# Reading a minibinder interface on a PTS EIIB domain

A tyrosine stands out from one helix of the target, a PTS EIIB type-2 domain-containing protein from Actinomycetota, with nonpolar side chains beside it and glutamates farther along the same helix. An 85-residue minibinder against this site was altered one mutation at a time, and each variant was built on and compared with the best design so far, the incumbent. All structures and binding outcomes here were computed predictions, with no experiment behind them.

Target sequence: MAKIVCVTSCITGIAHTYMAAEALEQAGKKLGHEVLVETQGSAGSNPFKQDVIDSADAVIFAVDLEVIGRDRFAGKPYIQVGVAKAIKSATELVEQVLEAAANGTAAKVGEAAPKAEAPAAAEKPSSGEKKGLFGGLFGKK

Starting binder sequence: SREMERYVRLLLRIVEELSEEYGYEMYRELRRRLERLMDRGELDEDRFFEILESLRGKYDEEQYENAERIARFIMRQYRRAMAQQ

This is the structural model for those sequences.
């Protein structure tokens, strides 16, 4: 059993914030994990106490807005997605964040994001653009 | 309590926002009955869940189940807030 804390917030209205929150809590129940959700936005919130956050194994930000008080989560492995993804795929997200935390591949809040998903930031190819061979791929082989 | 009424009004806003997709008549009945109890100062968790359960089977089953899950989530948020005070 793992502990996951989540934040949800939505730009288009309050209903999707709560649909995502419920979907994430149900995903935790289905998988045998403790999932707690803080909702943010115009509906008001009940922010987590810090000891709840400190005890968490991972964080899911399911947000369309900036996370209020993001520094409270500093150092925690996390993923960030939009609200719609959390509504549709909450079980997958819970599985993904726990796997990434266990493998050490998750980004951590407040630290430079790992670039594993992006190639080096456009470091130029070493000098020429030799890839312009149409890669031989254009021609039929 | 007044704090609970704040959370119940939040639920009504959520159901109202969804009502065009899920059920105008359920929202109207839920709002009417909950507002009556709040106006009389008689709303508590038992009566809230009695009203919610009384709507089972009267409206589309999927929409009722979605509303029930959100309502239970909101009541968990209320109870967590009270435990922190």
């Amino acid at each position: 059993m793992a502990k996951i804390v989540c934040v949800t917030s939505c730009i288009t209205g309050i209903a999707h914030t709560y649909m995502a929150a419920e979907a994430l809590e149900q995903a935790g129940k289905k998988l045998g994990h403790e999932v707690l959700v803080e909702t943010q936005g115009s509906a008001g919130s009940n922010p987590f106490k810090q000891d709840v956050i400190d005890s968490a194994d991972a964080v899911i930000f399911a947000v369309d807005l900036e996370v209020i008080g993001r520094d409270r989560f500093a150092g925690k492995p996390y993923i960030q997605v939009g609200v719609a993804k959390a509504i549709k795929s909450a079980t997958e997200l819970v599985e993904q964040v726990l796997e990434a935390a266990a493998n050490g591949t998750a980004a951590k809040v407040g630290e430079a994001a790992p670039k594993a998903e992006a190639p080096a930031a456009a470091e130029k190819p070493s000098s020429g653009e030799k890839k312009g061979l149409f890669g031989g791929l254009f021609g039929k082989k | 309590s007044r704090e609970m009424e704040r959370y119940v009004r939040l639920l009504l806003r959520i159901v109202e926002e969804l009502s065009e997709e899920y059920g105008y008549e359920m929202y109207r009945e839920l709002r009417r009955r909950l507002e009556r109890l709040m106006d009389r100062g008689e709303l508590d968790e038992d009566r809230f869940f009695e009203i919610l359960e009384s709507l089972r089977g009267k409206y589309d089953e999927e929409q009722y189940e979605n509303a029930e899950r959100i309502a239970r989530f909101i009541m968990r948020q209320y109870r967590r807030a009270m435990a922190q005070q």

In the starting model, binder helices 1 and 4 met around that tyrosine, Tyr18. Helix 1 also covered the target's Gly13, Ile14 and Ala15, while helix 4 lay across its Met19, Ala21, Glu22 and Glu25.

## Helix 3 and the face of helix 4

From what the model said, E53D likely had no effect on binding. The binder's Glu53 sat on helix 3 without a lasting target contact, and the shorter aspartate, which carries the same charge, made none either. The starting design remained the incumbent.

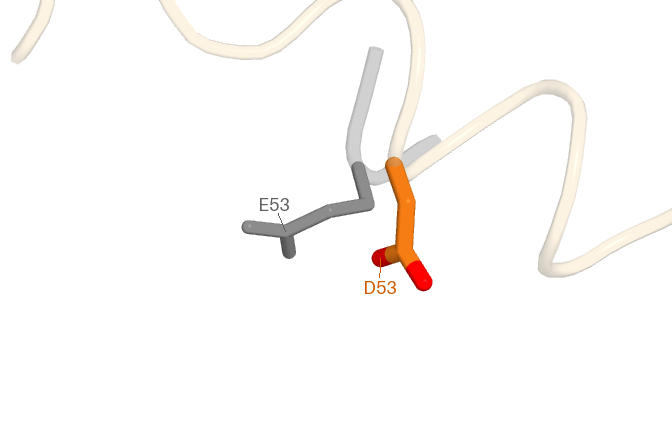
E53D is shown with the old side chain in gray and the new in orange; target residues, blue in close-ups, are too distant to appear here. Here and below, any dashes link polar atoms that lie close in one sampled model; the text counts only contacts that most of the models share.

The I70V variant was expected to bind the target far more tightly than the incumbent. On binder helix 4, Ile70 had rested against the target's Met19, whereas Val70 touched both Met19 and Tyr18. Valine keeps the branched, nonpolar shape with one carbon fewer, so the smaller group may have let the helices fit together more closely. The mutation was carried forward.

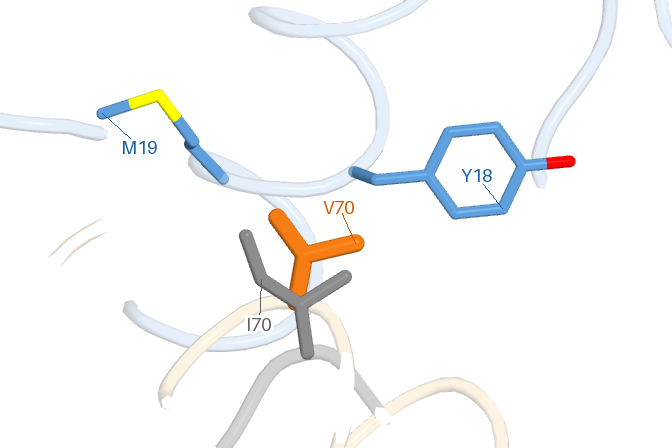
I70V is shown with the target's Tyr18 and Met19.

Next N66I was examined, and predicted binding was enhanced by it. Both the old asparagine and the new isoleucine on helix 4 lay against the target's Met19, but a hydrocarbon is plausibly the better partner for methionine. Elsewhere, binder Arg69 gained a salt bridge to target Glu22 as binder Arg76 lost one, and binder Phe73 left target Thr39. Ile66 joined Val70 in the incumbent.

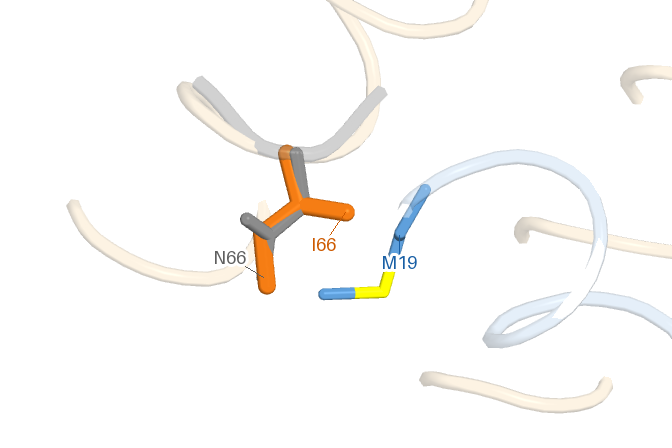
N66I is shown beside the target's Met19.

With F73E, modelled binding was essentially unaffected. The binder's Phe73, on helix 4, had spanned the target's Tyr18, Ala21, Glu22 and Glu25. Glutamate kept the contacts with Ala21 and Glu22 but brought its negative charge close to Glu25. Binder Arg80 meanwhile traded a salt bridge with target Glu25 for a hydrogen bond to the backbone of target Val37 and contact with target Phe48, which may have offset the cost. Phe73 stayed.

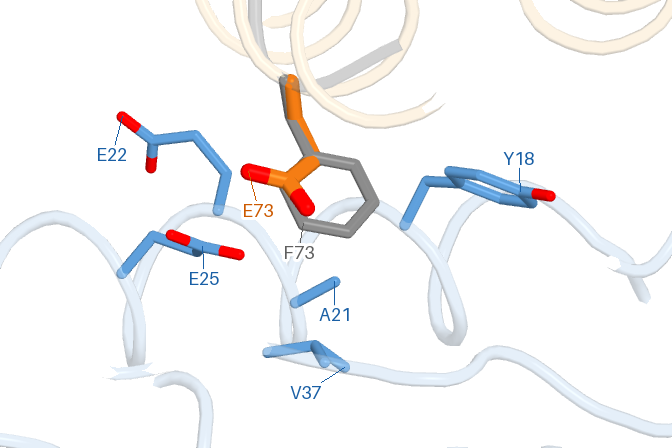
F73E is shown with the target's Tyr18, Ala21, Glu22 and Glu25, the old binder laid onto the new pose.

According to the model, R76G likely made no difference to binding. Glycine removed the salt bridge between this helix 4 position and the target's Glu25, leaving no persistent contact. Ion pairs open to water often contribute little, which could explain the tolerance. The incumbent was unchanged.

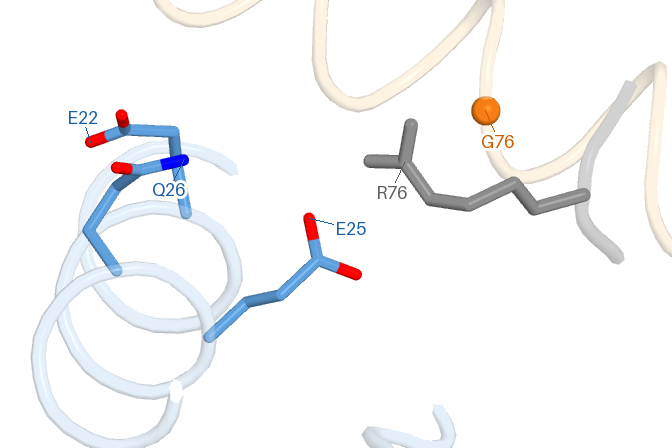
R76G is shown with the target's Glu22, Glu25 and Gln26.

## Around the target's Ile14 and Tyr18

The R13K variant was predicted to bind about as well as the incumbent. On binder helix 1, Arg13 leaned on the target's Ile14, and lysine did likewise. Both have a long carbon stem that can lie against a nonpolar neighbor. Arginine was retained.

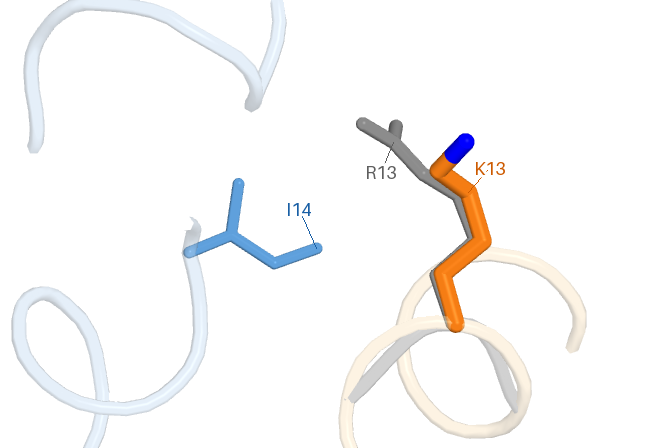
R13K is shown with the target's Ile14, the old binder laid onto the new pose.

When I74H was examined, computed binding was greatly diminished. The binder's Ile74, on helix 4, touched the target's Tyr18, and so did histidine, so the contacts alone did not explain the drop. A flat, polar ring may have fitted poorly in a space suited to a branched hydrocarbon. The mutation was discarded.

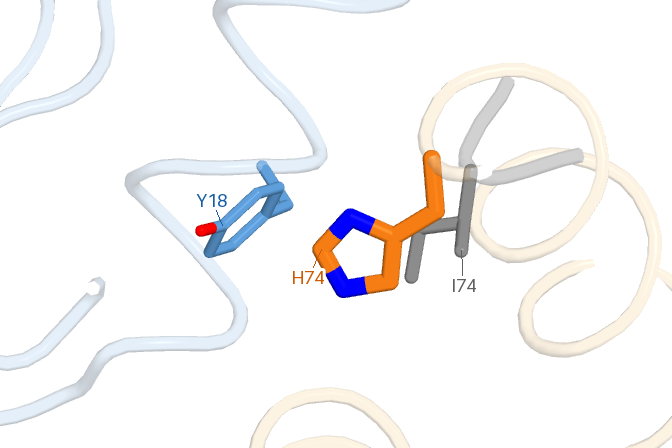
I74H is shown against the target's Tyr18.

In the case of I14R, predicted binding suffered severely. The binder's own Ile14, on helix 1, had nestled among the target's Ile14, Ala15 and Tyr18. With arginine there, the model could not place the binder reliably. A long, charged side chain probably could not be accommodated in that nonpolar patch, and isoleucine stayed.

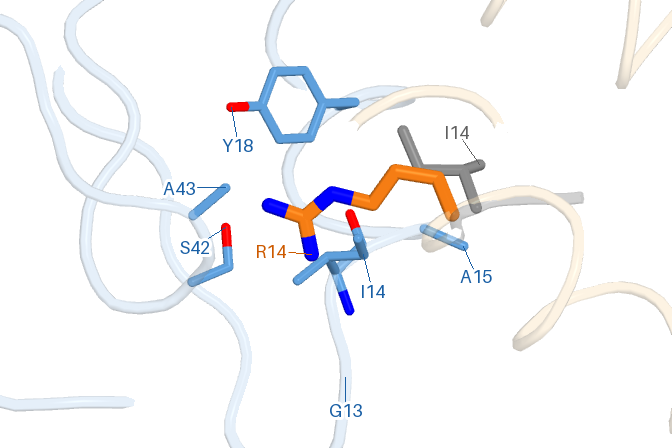
I14R is laid onto the earlier design's pose, with target residues including Ile14, Ala15 and Tyr18.

The model indicated that I14Q likely weakened binding a great deal. Again no dependable pose replaced the isoleucine's contacts with target Ile14, Ala15 and Tyr18. Glutamine is neutral, so charge alone could not account for both results, and the shared problem was more likely polarity or shape. The incumbent stood.

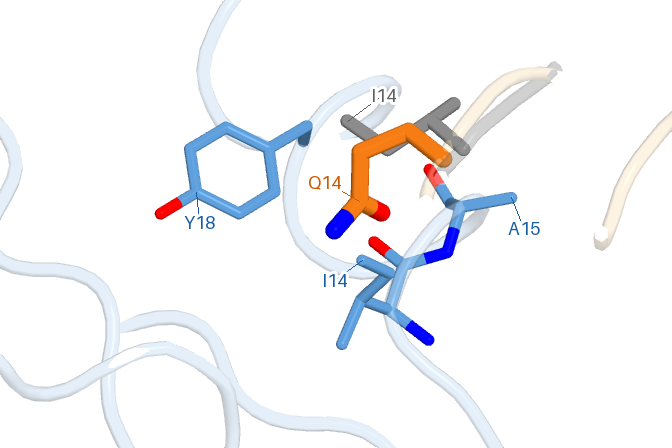
I14Q is laid onto the earlier design's pose beside the target's Ile14, Ala15 and Tyr18.

The R13E variant was expected to hold the target about as well as the incumbent. Glutamate reversed the charge at binder position 13 yet still rested on the target's Ile14, suggesting that this contact did not depend on charge. It was not adopted.

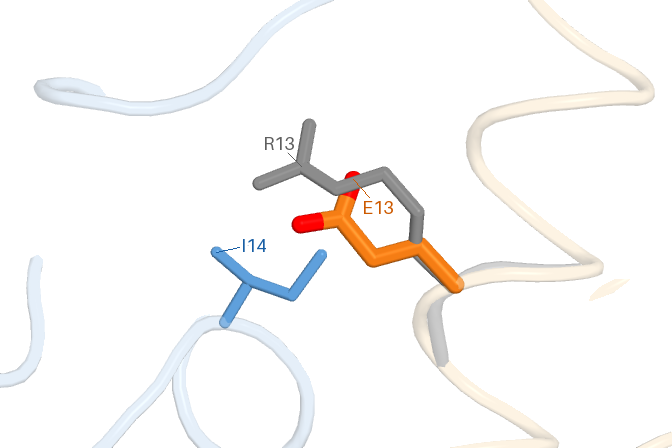
R13E is shown with the target's Ile14, the old binder laid onto the new pose.

## Helix 1 and the target's backbone

Next L10D was examined, and modelled binding was enhanced by it. On binder helix 1, Leu10 had simply touched the target's Tyr18. Aspartate kept that contact, reached the target's Ile14, Ser42 and Ala43, and formed hydrogen bonds to Tyr18 and to the backbone of Ala43 and Gly44. Binder Tyr7 also gained contact with target Gly44, and binder Glu17 with target Ile14.

A short carboxylate can accept hydrogen bonds from a tyrosine hydroxyl and from a loop's backbone amides, which probably repaid the cost of drawing a charge out of water. The incumbent now carried Asp10, Ile66 and Val70.

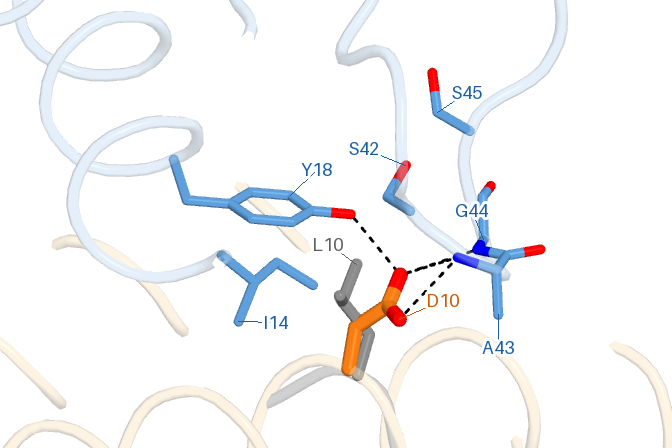
L10D is shown with the target's Ile14, Tyr18 and Ser42 through Ser45, the old binder laid onto the new pose.

With E17V, computed binding suffered badly. The binder's Glu17, on helix 1, had lain against target Gly13, Ile14 and Ala15 and hydrogen bonded to the backbone of the latter two. These begin a helix, where free amide groups welcome a negative charge. Valine cannot accept such bonds with its side chain and made no lasting contact, a likely cause of the decline. Binder Asp10 also lost part of its hold on target Tyr18, Ser42 and Ala43, although binder Phe73 gained contact with target Thr39. Glutamate was kept.

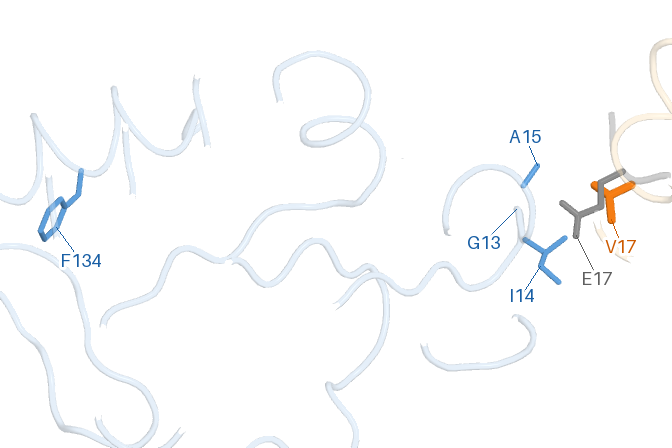
E17V is shown with the target's Gly13, Ile14, Ala15 and Phe134.

From what the model said, E17I likely diminished binding sharply. No trustworthy pose emerged, so there were no new contacts to interpret. Like valine, isoleucine lacks a carboxylate, which supported the inference that binder position 17 needed its hydrogen bonds to the target's backbone. The variant was set aside.

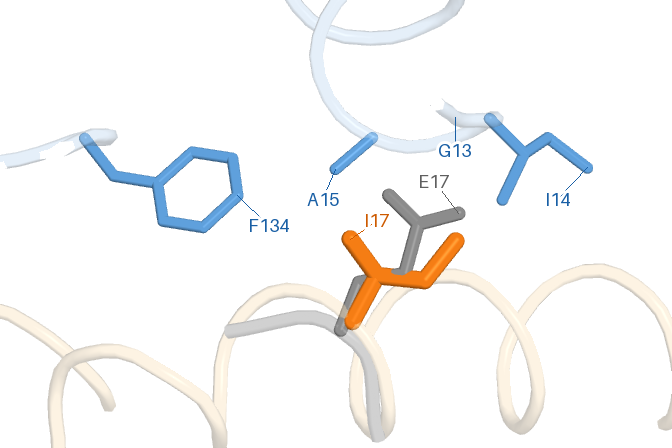
E17I is laid onto the earlier design's pose near the target's Gly13, Ile14, Ala15 and Phe134.

## Along helix 4 and across to helix 1

The R80P variant was predicted to bind far less tightly than the incumbent. Arg80, late in binder helix 4, had touched Leu36 on a target strand, whereas proline made no stable contact. The pose shifted: binder Tyr7 lost target Gly44, binder Asp10 no longer rested on target Tyr18, and binder Glu21 gained a hydrogen bond to target His16. Proline lacks the amide hydrogen that a helix uses, so a local distortion may have spread across the interface. Arg80 remained.

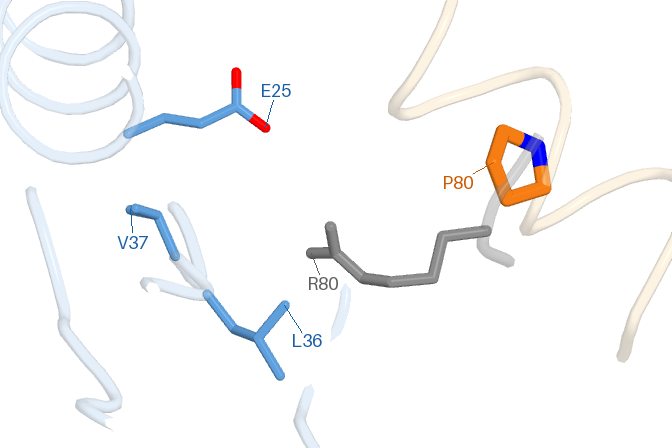
R80P is shown with the target's Glu25, Leu36 and Val37.

When F73M was examined, predicted binding was greatly diminished. Methionine on helix 4 still met the target's Tyr18, Ala21 and Glu22 but no longer Glu25. Binder Glu17 stopped resting on target Ile14, and binder Glu21 lost its contact with target Gly132 and its hydrogen bond to the backbone of target Leu133. Because glutamate had been tolerated here, albeit in an earlier incumbent, loss of the aromatic ring was not a sufficient explanation, and the cause remained unclear. Phe73 was retained.

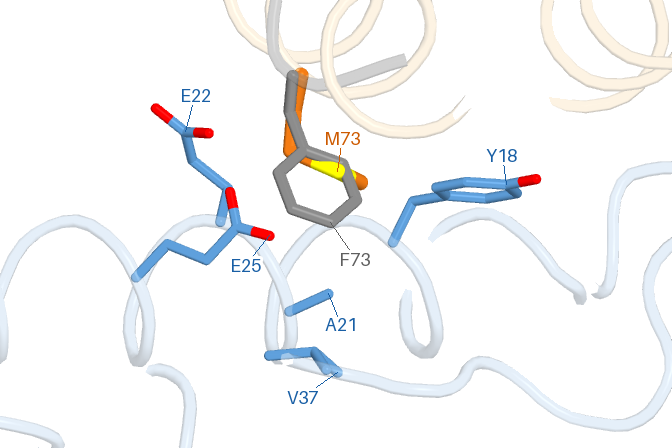
F73M is shown with the target's Tyr18, Ala21, Glu22, Glu25 and Val37.

As for I74Y, modelled binding suffered heavily. Where isoleucine on helix 4 had fitted against the target's Tyr18, tyrosine left the binder without a reliable placement. Together with the histidine result, this suggested that binder position 74 was ill suited to a rigid ring bearing polar atoms. Ile74 stayed.

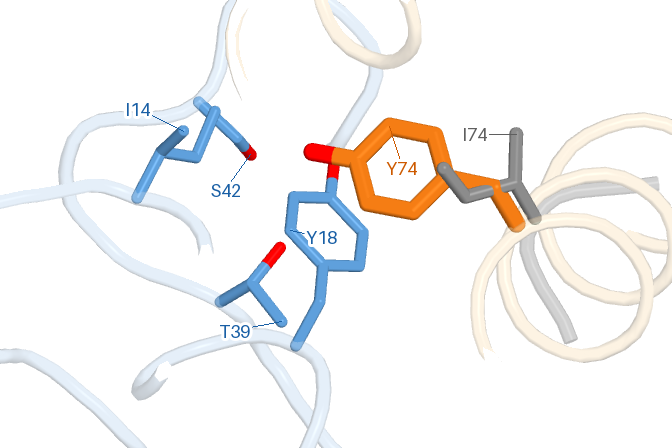
I74Y is laid onto the earlier design's pose among the target's Ile14, Tyr18, Thr39 and Ser42.

According to the model, Q77K likely diminished binding. The binder's Gln77, on helix 4, had hydrogen bonded to the backbone of target Val37, and lysine bonded to target Thr39 instead. Binder Tyr7 lost its hold on target Gly44, and binder Asp10 its contact with target Ser42. The change of partner may have eased helix 1 away from that loop. The mutation was not kept.

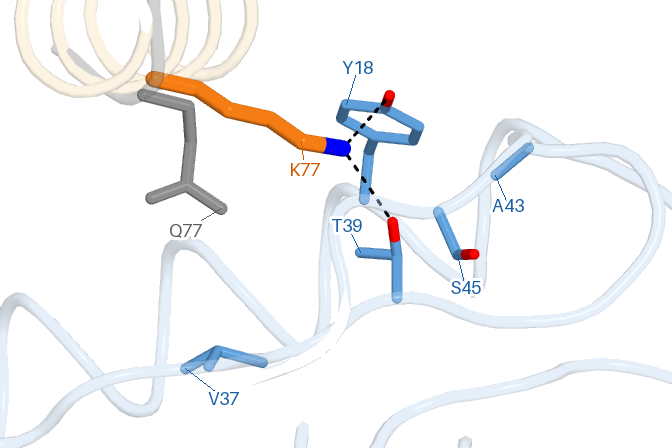
Q77K is shown with target residues including Tyr18, Val37 and Thr39.

The R13W variant was expected to bind about as well as the incumbent. Tryptophan lay on the target's Ile14 just as arginine, lysine and glutamate had, so this helix 1 position appeared to tolerate bulk as well as either charge. The incumbent kept Arg13.

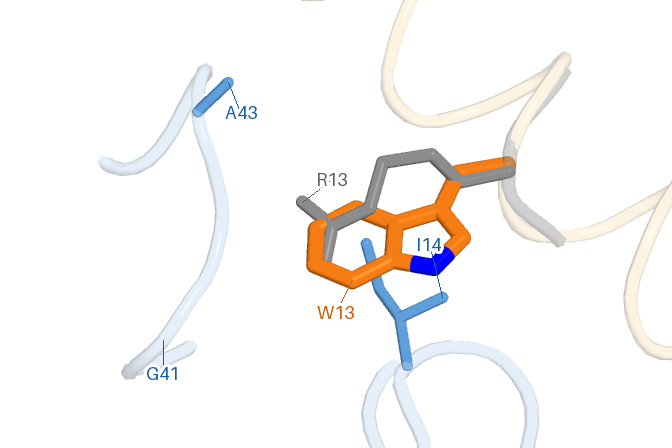
R13W is shown with the target's Ile14, Gly41 and Ala43.

## The whole interface

The best design combined I70V, N66I and L10D. It was predicted to bind far better than the starting design, and its interface was modelled with confidence.

Final binder sequence: SREMERYVRDLLRIVEELSEEYGYEMYRELRRRLERLMDRGELDEDRFFEILESLRGKYDEEQYEIAERVARFIMRQYRRAMAQQ

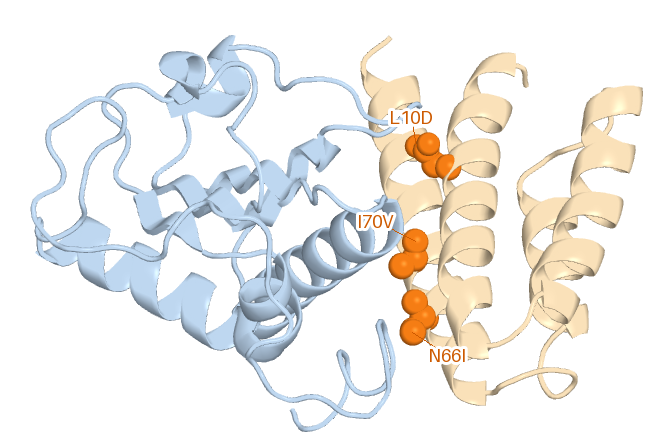
The final complex is shown with the target in pale blue, the binder in pale orange and the side chains that differ from the start as orange spheres.

The predictions favored compact nonpolar side chains against the target's Ile14, Ala15, Tyr18 and Met19. On the binder, that meant isoleucine at positions 14 and 74, valine at 70, and isoleucine at 66, which in the final model also touched the target's Phe134 and Phe138.

Beside this core, they favored polar groups able to reach the target's backbone: binder Asp10 at the loop holding Ala43 and Gly44, binder Glu17 at the start of the helix bearing Tyr18, and binder Gln77 at the strand holding Val37. Binder position 13 accepted every replacement tried, and the salt bridge from binder Arg76 appeared dispensable.

The binder changes to avoid, by these predictions, were long polar residues at 14, aromatic rings at 74, branched hydrocarbons at 17, lysine at 77 and proline at 80. At 73, phenylalanine was never bettered and methinine was strongly disfavored, so keeping a side chain nonpolar did not by itself preserve predicted binding.